# Reshaping a nanobody against Paramecium acylphosphatase

The starting design was a 119-residue nanobody set against acylphosphatase from Paramecium. All structures and changes in binding were computed, not measured.

Target sequence: MIKKYFSFDFQVIGKVQGVFFRKFTKEQGTNLGLVGWVENQKDGSVKGVAQGDQKKCEEMIHWLSNVGSPKSKIEKMIKTNEREIDKLQYKDFSVRDDKKQK

Starting design: QVQLVESGGGLVQAGGTLKLSCAASGSTSSIYSMAWYRQAPGKQRELVASINILGPIYYADSVKGRFTISKDNAENTLYLRMNSLKPEDTAVYYCKAVLVEGGVYEPYWGQGTQVTVSS

Co-folded model of the target and the binder:
Amino acid sequence: MIKKYFSFDFQVIGKVQGVFFRKFTKEQGTNLGLVGWVENQKDGSVKGVAQGDQKKCEEMIHWLSNVGSPKSKIEKMIKTNEREIDKLQYKDFSVRDDKKQK
Amino acid sequence: QVQLVESGGGLVQAGGTLKLSCAASGSTSSIYSMAWYRQAPGKQRELVASINILGPIYYADSVKGRFTISKDNAENTLYLRMNSLKPEDTAVYYCKAVLVEGGVYEPYWGQGTQVTVSS
Repeated sequence: MIKKYFSFDFQVIGKVQGVFFRKFTKEQGTNLGLVGWVENQKDGSVKGVAQGDQKKCEEMIHWLSNVGSPKSKIEKMIKTNEREIDKLQYKDFSVRDDKKQK
Repeated sequence: QVQLVESGGGLVQAGGTLKLSCAASGSTSSIYSMAWYRQAPGKQRELVASINILGPIYYADSVKGRFTISKDNAENTLYLRMNSLKPEDTAVYYCKAVLVEGGVYEPYWGQGTQVTVSS
């Protein structure tokens, strides 16, 4: 039986830029053994993708909706594109730069 | 879409016990997690204990073994039993609920209840 991974997209709305949110998201995702990415958005939110073991993804969802970085204030977390996957689509959990959006 | 009302705070001597309650009303079927936070004067609000529909109960290190979080699902009431209270536990205690509907997670806070532990 092929091992199944879990994937979800997230958007976190609130005081989440300028509070090291991306740095802590990368650390949390990496510590949970997840892969994906996190990126600041022009509207002030933070978006990304997380993939890995289902239980670890559930821990990440909790962190993104309840905890965040120490100075952050989470007003809303939107989870989308939730699915099982056969194969991880990233090699690590990375931070993407604001200035690279097009 | 959820109202949270805390009660049970008060003045207690060190070593004493208090039980806090947080009654939830409104869209209570959408509750994803509930938690107790506290904020002492001049300090940031900190997580004390949390309970999640999917995961284990969490306790801050400073309260492990002394505090017990529980939830009565029939009454939609969150509890915090605080034993062996210390002056350092003096704070306003806040109830928090995170609701989830259609993949959207949103926090709601109560007004808080004061706990004062005297020497």

Numbering is sequential along each chain, with no antibody scheme. The binder's CDR3 lay along a target strand, its Gly103 and Tyr105 making backbone hydrogen bonds with target Lys79 and Met77. Binder Tyr32 and Asn52 met His62 on a target helix, while binder Ser33, Tyr37, Lys96 and Val98 gathered around Asn66 in the following target loop.

## Candidate 1

Binding after mutation of proline 107 to glycine was predicted to deteriorate sharply. The CDR3 proline had rested against target Glu75, whereas glycine made a backbone hydrogen bond with it. However, the pose shifted and binder Ser33 lost its bond to target Asn66, perhaps because the loop had loosened. The starting sequence remained the working design.

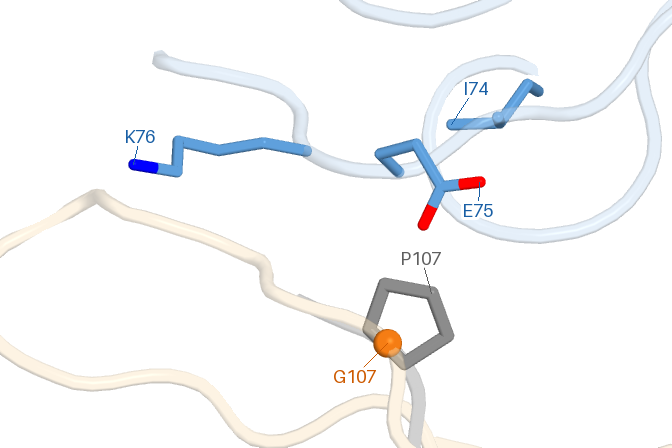
Proline 107 to glycine beside target Glu75, with the old side chain gray, the new one orange and target residues blue. These views use one predicted model apiece and draw its polar contacts as dashes; the description keeps to bonds found in a majority of the models.

## Candidate 2

Following asparagine 52 to serine, proline 56 to phenylalanine and proline 107 to glycine, the nanobody was predicted to bind more strongly. In CDR2, Ser52 touched target His62 without the former hydrogen bond, and Phe56 lay across target Lys55, Glu58, Glu59 and His62, where proline had made no lasting contact. Gly107 again bonded to the target backbone. Since that mutation had failed alone, the CDR2 changes probably offset or accommodated it. All three were carried forward.

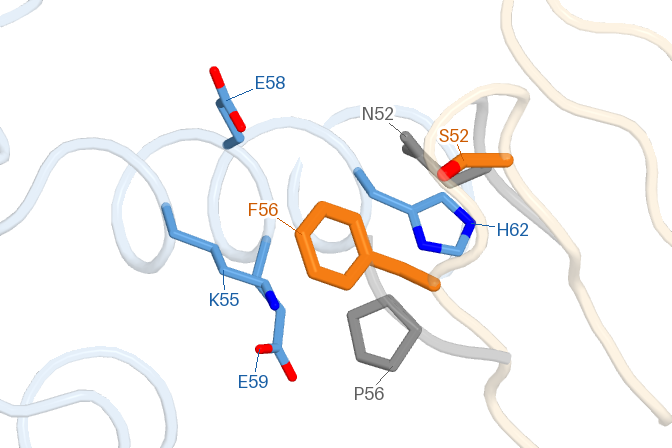
Proline 56 to phenylalanine and asparagine 52 to serine near target Glu58, Glu59 and His62, with the old binder laid onto the new pose.

## Candidate 3

With glycine 103 to proline and glutamate 106 to leucine, predicted affinity improved. These CDR3 positions kept their backbone bond to target Lys79 and their contact with target Lys76, respectively. Proline may have stiffened the loop, and leucine may have suited the lysine's hydrocarbon stem, but neither was tested alone. Both joined the working design.

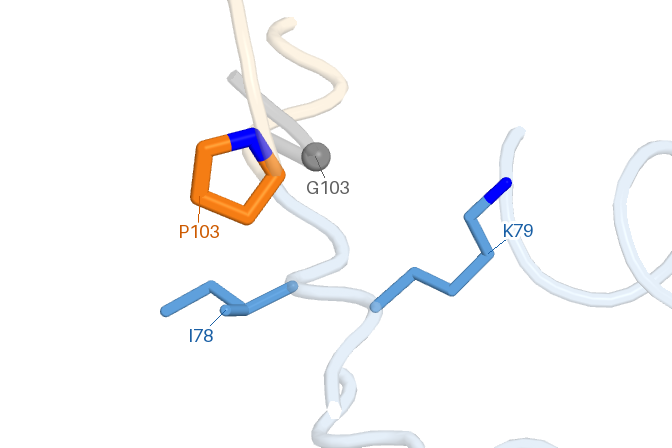
Glycine 103 to proline beside target Ile78 and Lys79.

## Candidate 4

Modelled binding after serine 52 to proline deteriorated. Proline still met target His62, but binder Leu54 and Phe56 lost touch with target Glu58, suggesting that the rigid ring distorted CDR2. Serine stayed.

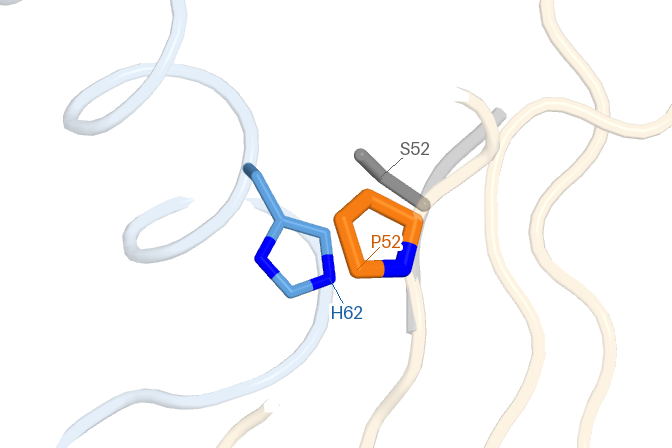
Serine 52 to proline beside target His62.

## Candidate 5

Following serine 50 to phenylalanine, the nanobody was expected to bind far more weakly. This CDR2 serine had hydrogen-bonded to target His62; the ring instead pressed against His62 and Val67. Bulk was apparently a poor substitute for a small polar group, and the mutation was dropped.

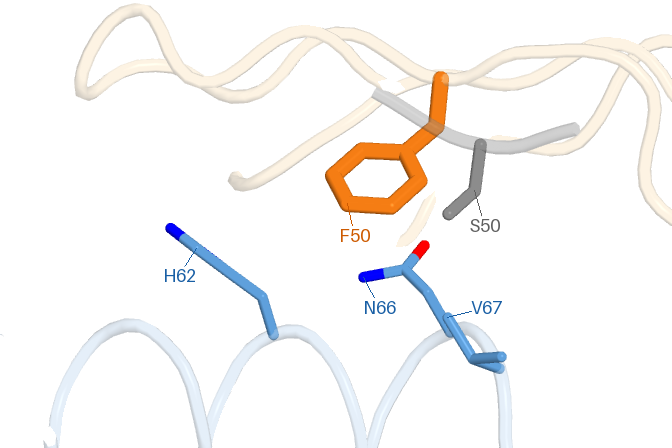
Serine 50 to phenylalanine among target His62, Asn66 and Val67.

## Candidate 6

Serine 52 to asparagine, proline 103 to glycine and glycine 107 to proline restored three starting residues, and computed affinity worsened greatly. Binder positions 52 and 103 kept their contacts, but Pro107, which has no amide hydrogen, lost the backbone bond to target Glu75. Binder Tyr58 also lost its bond to target Glu59. The blame could not be apportioned, and no reversion was kept.

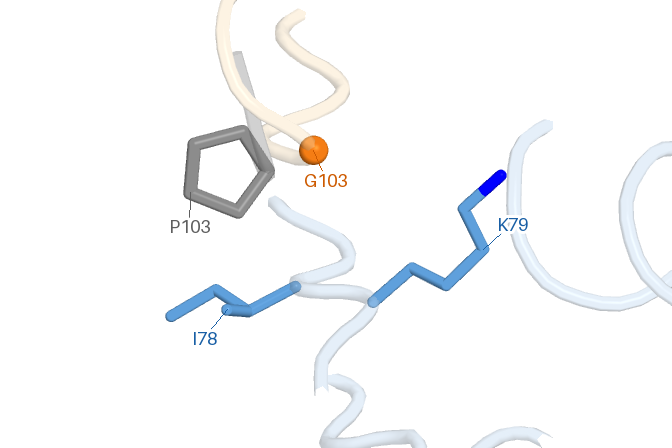
Proline 103 to glycine beside target Ile78 and Lys79.

## Candidate 7

Predicted binding after serine 52 to threonine and tyrosine 58 to serine deteriorated markedly. Thr52 still touched target His62. Binder Tyr58 had hydrogen-bonded to target Gln28 and Glu59 while covering His62, Trp63 and Val67, and serine held none of these. That loss plausibly hurt, though threonine could also have contributed. Both were discarded.

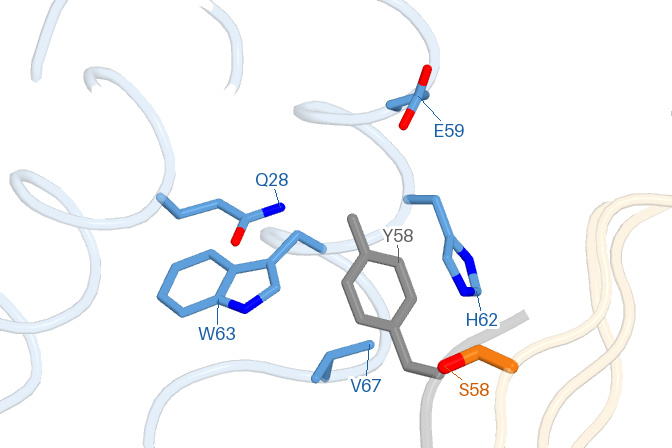
Tyrosine 58 to serine facing target Gln28, Glu59, His62, Trp63 and Val67.

## Candidate 8

Following alanine 35 to aspartate and leucine 106 to tyrosine, the nanobody was predicted to bind about as strongly as before. In CDR1, Asp35 met target Asn66 more fully than alanine had, while in CDR3, Tyr106 only grazed target Glu75 and Lys76. A gain and a loss may have cancelled, and neither mutation was adopted.

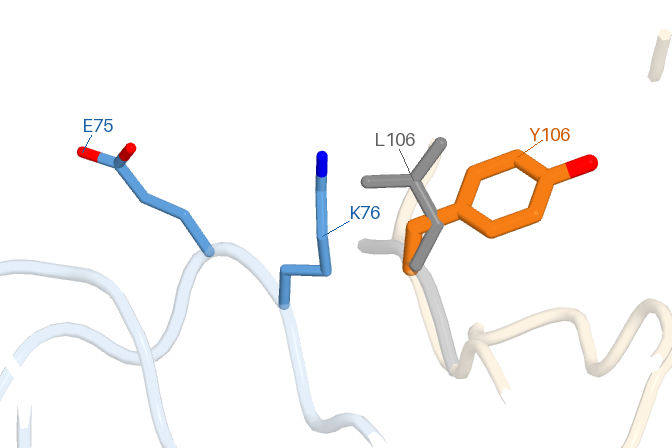
Leucine 106 to tyrosine beside target Glu75 and Lys76.

## Candidate 9

With serine 50 to aspartate, modelled affinity fell steeply. Aspartate hydrogen-bonded to target His62 and Asn66, but binder Ser33 and Tyr58 lost their bonds to target Asn66 and Glu59, respectively. Burying a charge probably cost more than its bonds repaid, and Ser50 stayed.

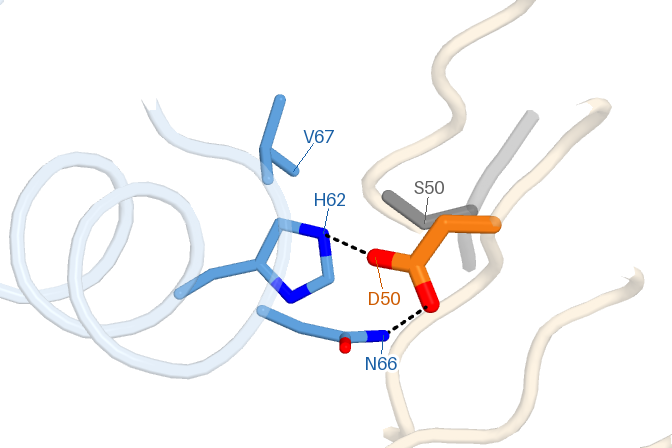
Serine 50 to aspartate among target His62, Asn66 and Val67.

## Candidate 10

Binding after serine 50 to histidine, serine 52 to isoleucine and tyrosine 58 to leucine was predicted to deteriorate severely. All three original side chains had contacted target His62. The variant could not be placed reliably on the target, leaving no new contacts to interpret, and it was set aside.

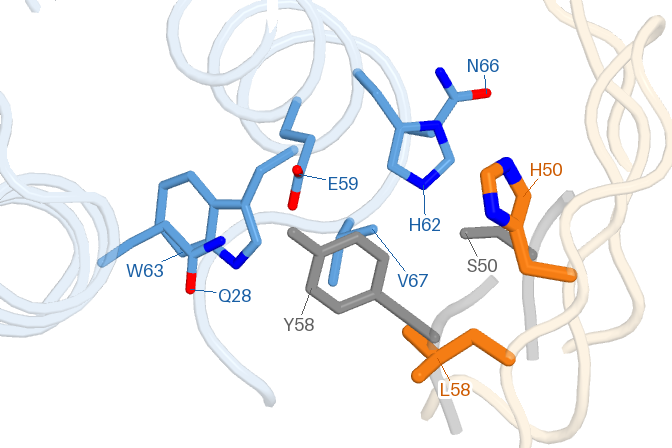
Tyrosine 58 to leucine and serine 50 to histidine, with target His62, Trp63, Asn66 and Val67.

## Candidate 11

Following tyrosine 58 to isoleucine and proline 103 to glycine, the nanobody was expected to bind much more weakly. Of the tyrosine's target partners, isoleucine retained only His62, while Gly103 kept the backbone bond to target Lys79. The missing ring seemed the likelier cause, although a looser CDR3 was also possible. Neither mutation was kept.

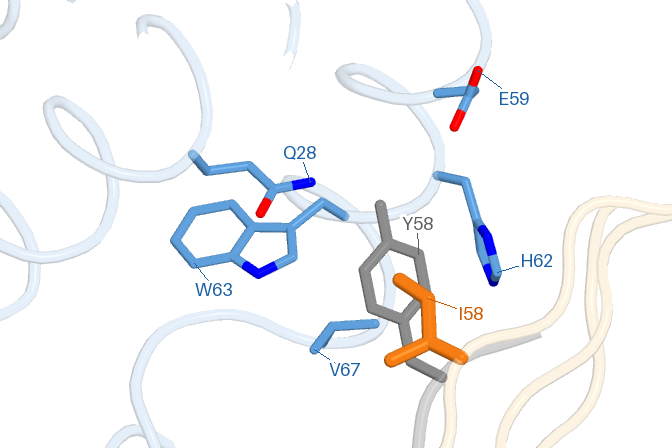
Tyrosine 58 to isoleucine facing target His62, Trp63 and Val67.

## Candidate 12

With serine 52 to threonine alone, predicted affinity worsened greatly. Threonine still met target His62, but binder Phe56 no longer did, and binder Tyr32 left target Ile61. The extra methyl group probably crowded its neighbours, so Candidate 7 could not be blamed on losing Tyr58 alone. Serine was retained.

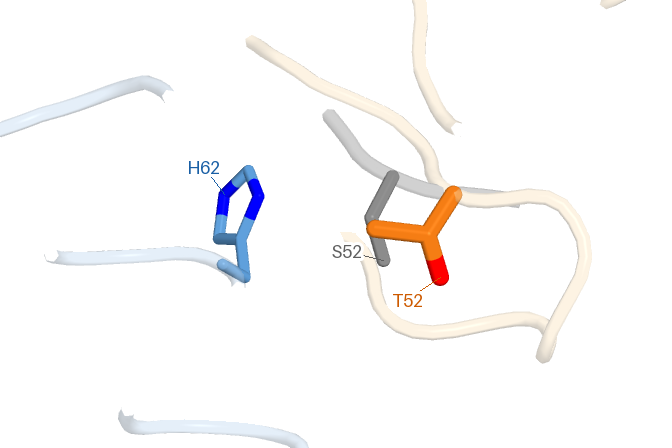
Serine 52 to threonine beside target His62.

## Candidate 13

Computed binding after alanine 35 to proline, serine 50 to threonine and phenylalanine 56 to leucine deteriorated sharply. Pro35, like alanine, only brushed target Asn66, and Thr50 kept the bond to target His62, but Leu56 reached only target Glu59. Backbone strain, crowding or reduced coverage could each have been responsible. All three were dropped.

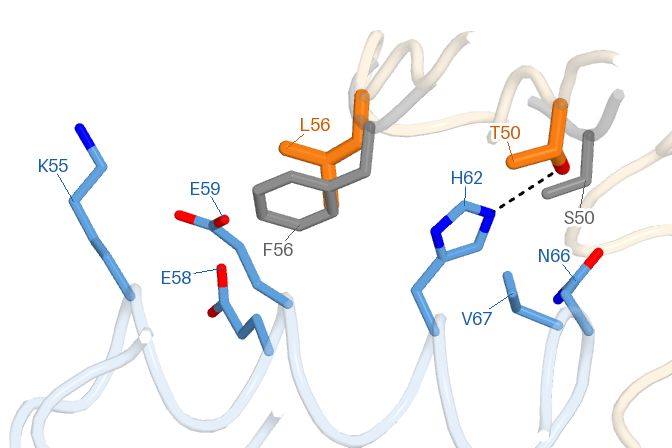
Phenylalanine 56 to leucine and serine 50 to threonine near target Glu58, Glu59, His62 and Asn66.

## Candidate 14

Following isoleucine 51 to lysine and tyrosine 58 to phenylalanine, the nanobody was predicted to bind about as well as before. Binder position 51 remained at the fringe of target His62. Phe58 lacked the tyrosine's hydrogen bonds yet still covered target Trp63 and Val67, suggesting that the ring mattered more than the hydroxyl. The working design was unchanged.

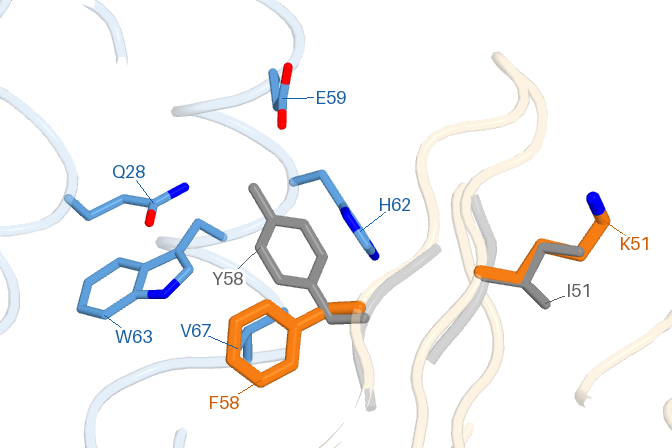
Tyrosine 58 to phenylalanine and isoleucine 51 to lysine near target His62, Trp63 and Val67.

## Candidate 15

With tyrosine 32 to asparagine, modelled affinity improved. The CDR1 tyrosine had leaned on target Ile61 and His62 and bonded to the latter's backbone, whereas asparagine made no persistent contact. The contacts did not explain the gain. Asn32 entered the working design.

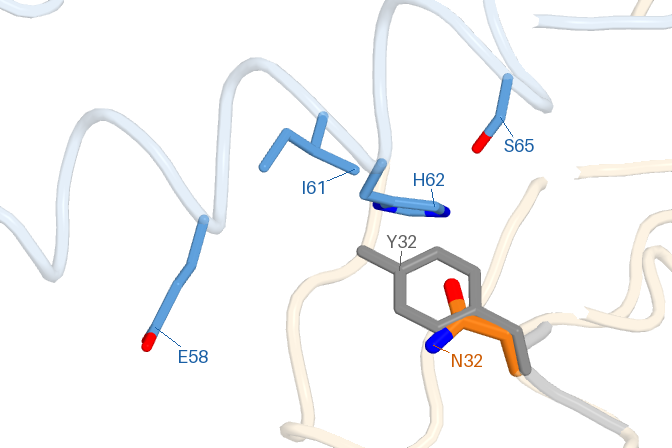
Tyrosine 32 to asparagine near target Ile61 and His62.

## Candidate 16

Predicted binding after phenylalanine 56 to serine remained comparable. Serine gave up the ring's contacts with target Glu58 and Glu59 but added a hydrogen bond to His62, which may have compensated. Phe56 stayed, although a ring appeared dispensable there.

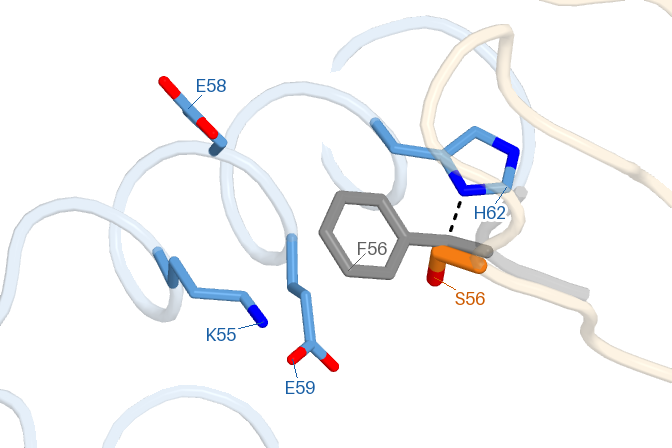
Phenylalanine 56 to serine beside target Glu58, Glu59 and His62.

## Candidate 17

Following phenylalanine 56 to histidine, tyrosine 58 to serine and valine 98 to asparagine, the nanobody was expected to bind far more weakly. The original rings had covered the target helix, and Val98 in CDR3 had sat against target Ser65 and Asn66. No trustworthy pose emerged to explain the loss, and the mutations were rejected.

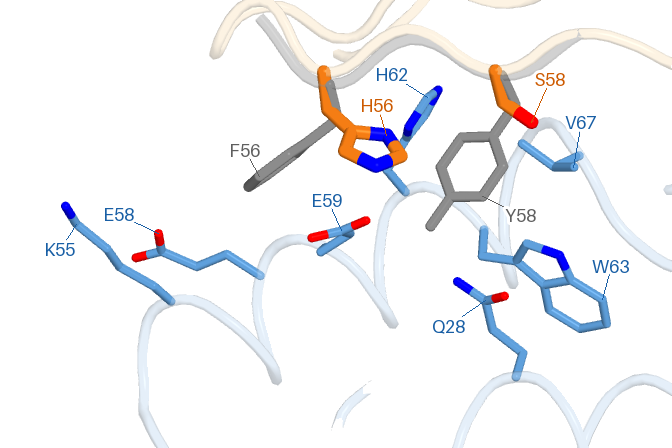
Tyrosine 58 to serine and phenylalanine 56 to histidine near target Glu59, His62 and Trp63, with the variant laid onto the earlier design's pose.

## The best design

Candidate 15 was the best overall, with far better predicted binding than the start. It carried tyrosine 32 to asparagine, asparagine 52 to serine, proline 56 to phenylalanine, glycine 103 to proline, glutamate 106 to leucine and proline 107 to glycine.

Final design: QVQLVESGGGLVQAGGTLKLSCAASGSTSSINSMAWYRQAPGKQRELVASISILGFIYYADSVKGRFTISKDNAENTLYLRMNSLKPEDTAVYYCKAVLVEGPVYLGYWGQGTQVTVSS

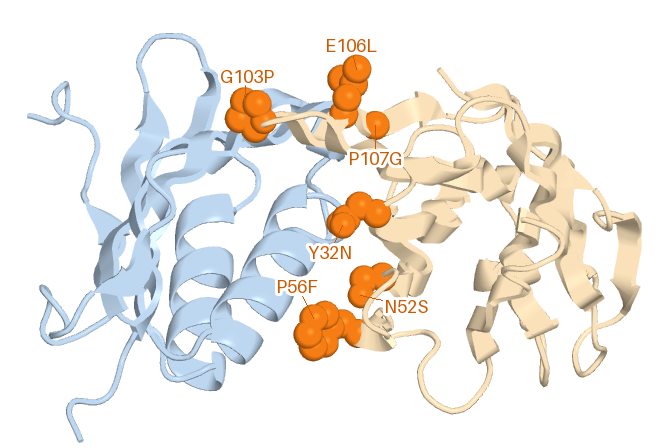
The final complex, with the target pale blue, the binder pale orange and side chains that differ from the start as orange spheres.

## What this target wants

Around target His62, the predictions favored small, neutral serines at binder positions 50 and 52. At binder position 58 they favored an aromatic ring over target Trp63 and Val67, although that position was never mutated alone. Binder position 56 accepted phenylalanine or serine, and position 32 did better with asparagine than tyrosine.

Along the target strand from Glu75 to Lys79, the favored CDR3 made backbone bonds through Pro103, Tyr105 and Gly107, with Leu106 against target Lys76. Gly107 succeeded only alongside the CDR2 changes. Binder Ser33, Lys96 and Val98 held target Asn66, but like Tyr105 they were not tested individually.

The predictions argued against bulk or negative charge at binder position 50, against branching or proline at 52 and, less certainly, against removing the ring at 58.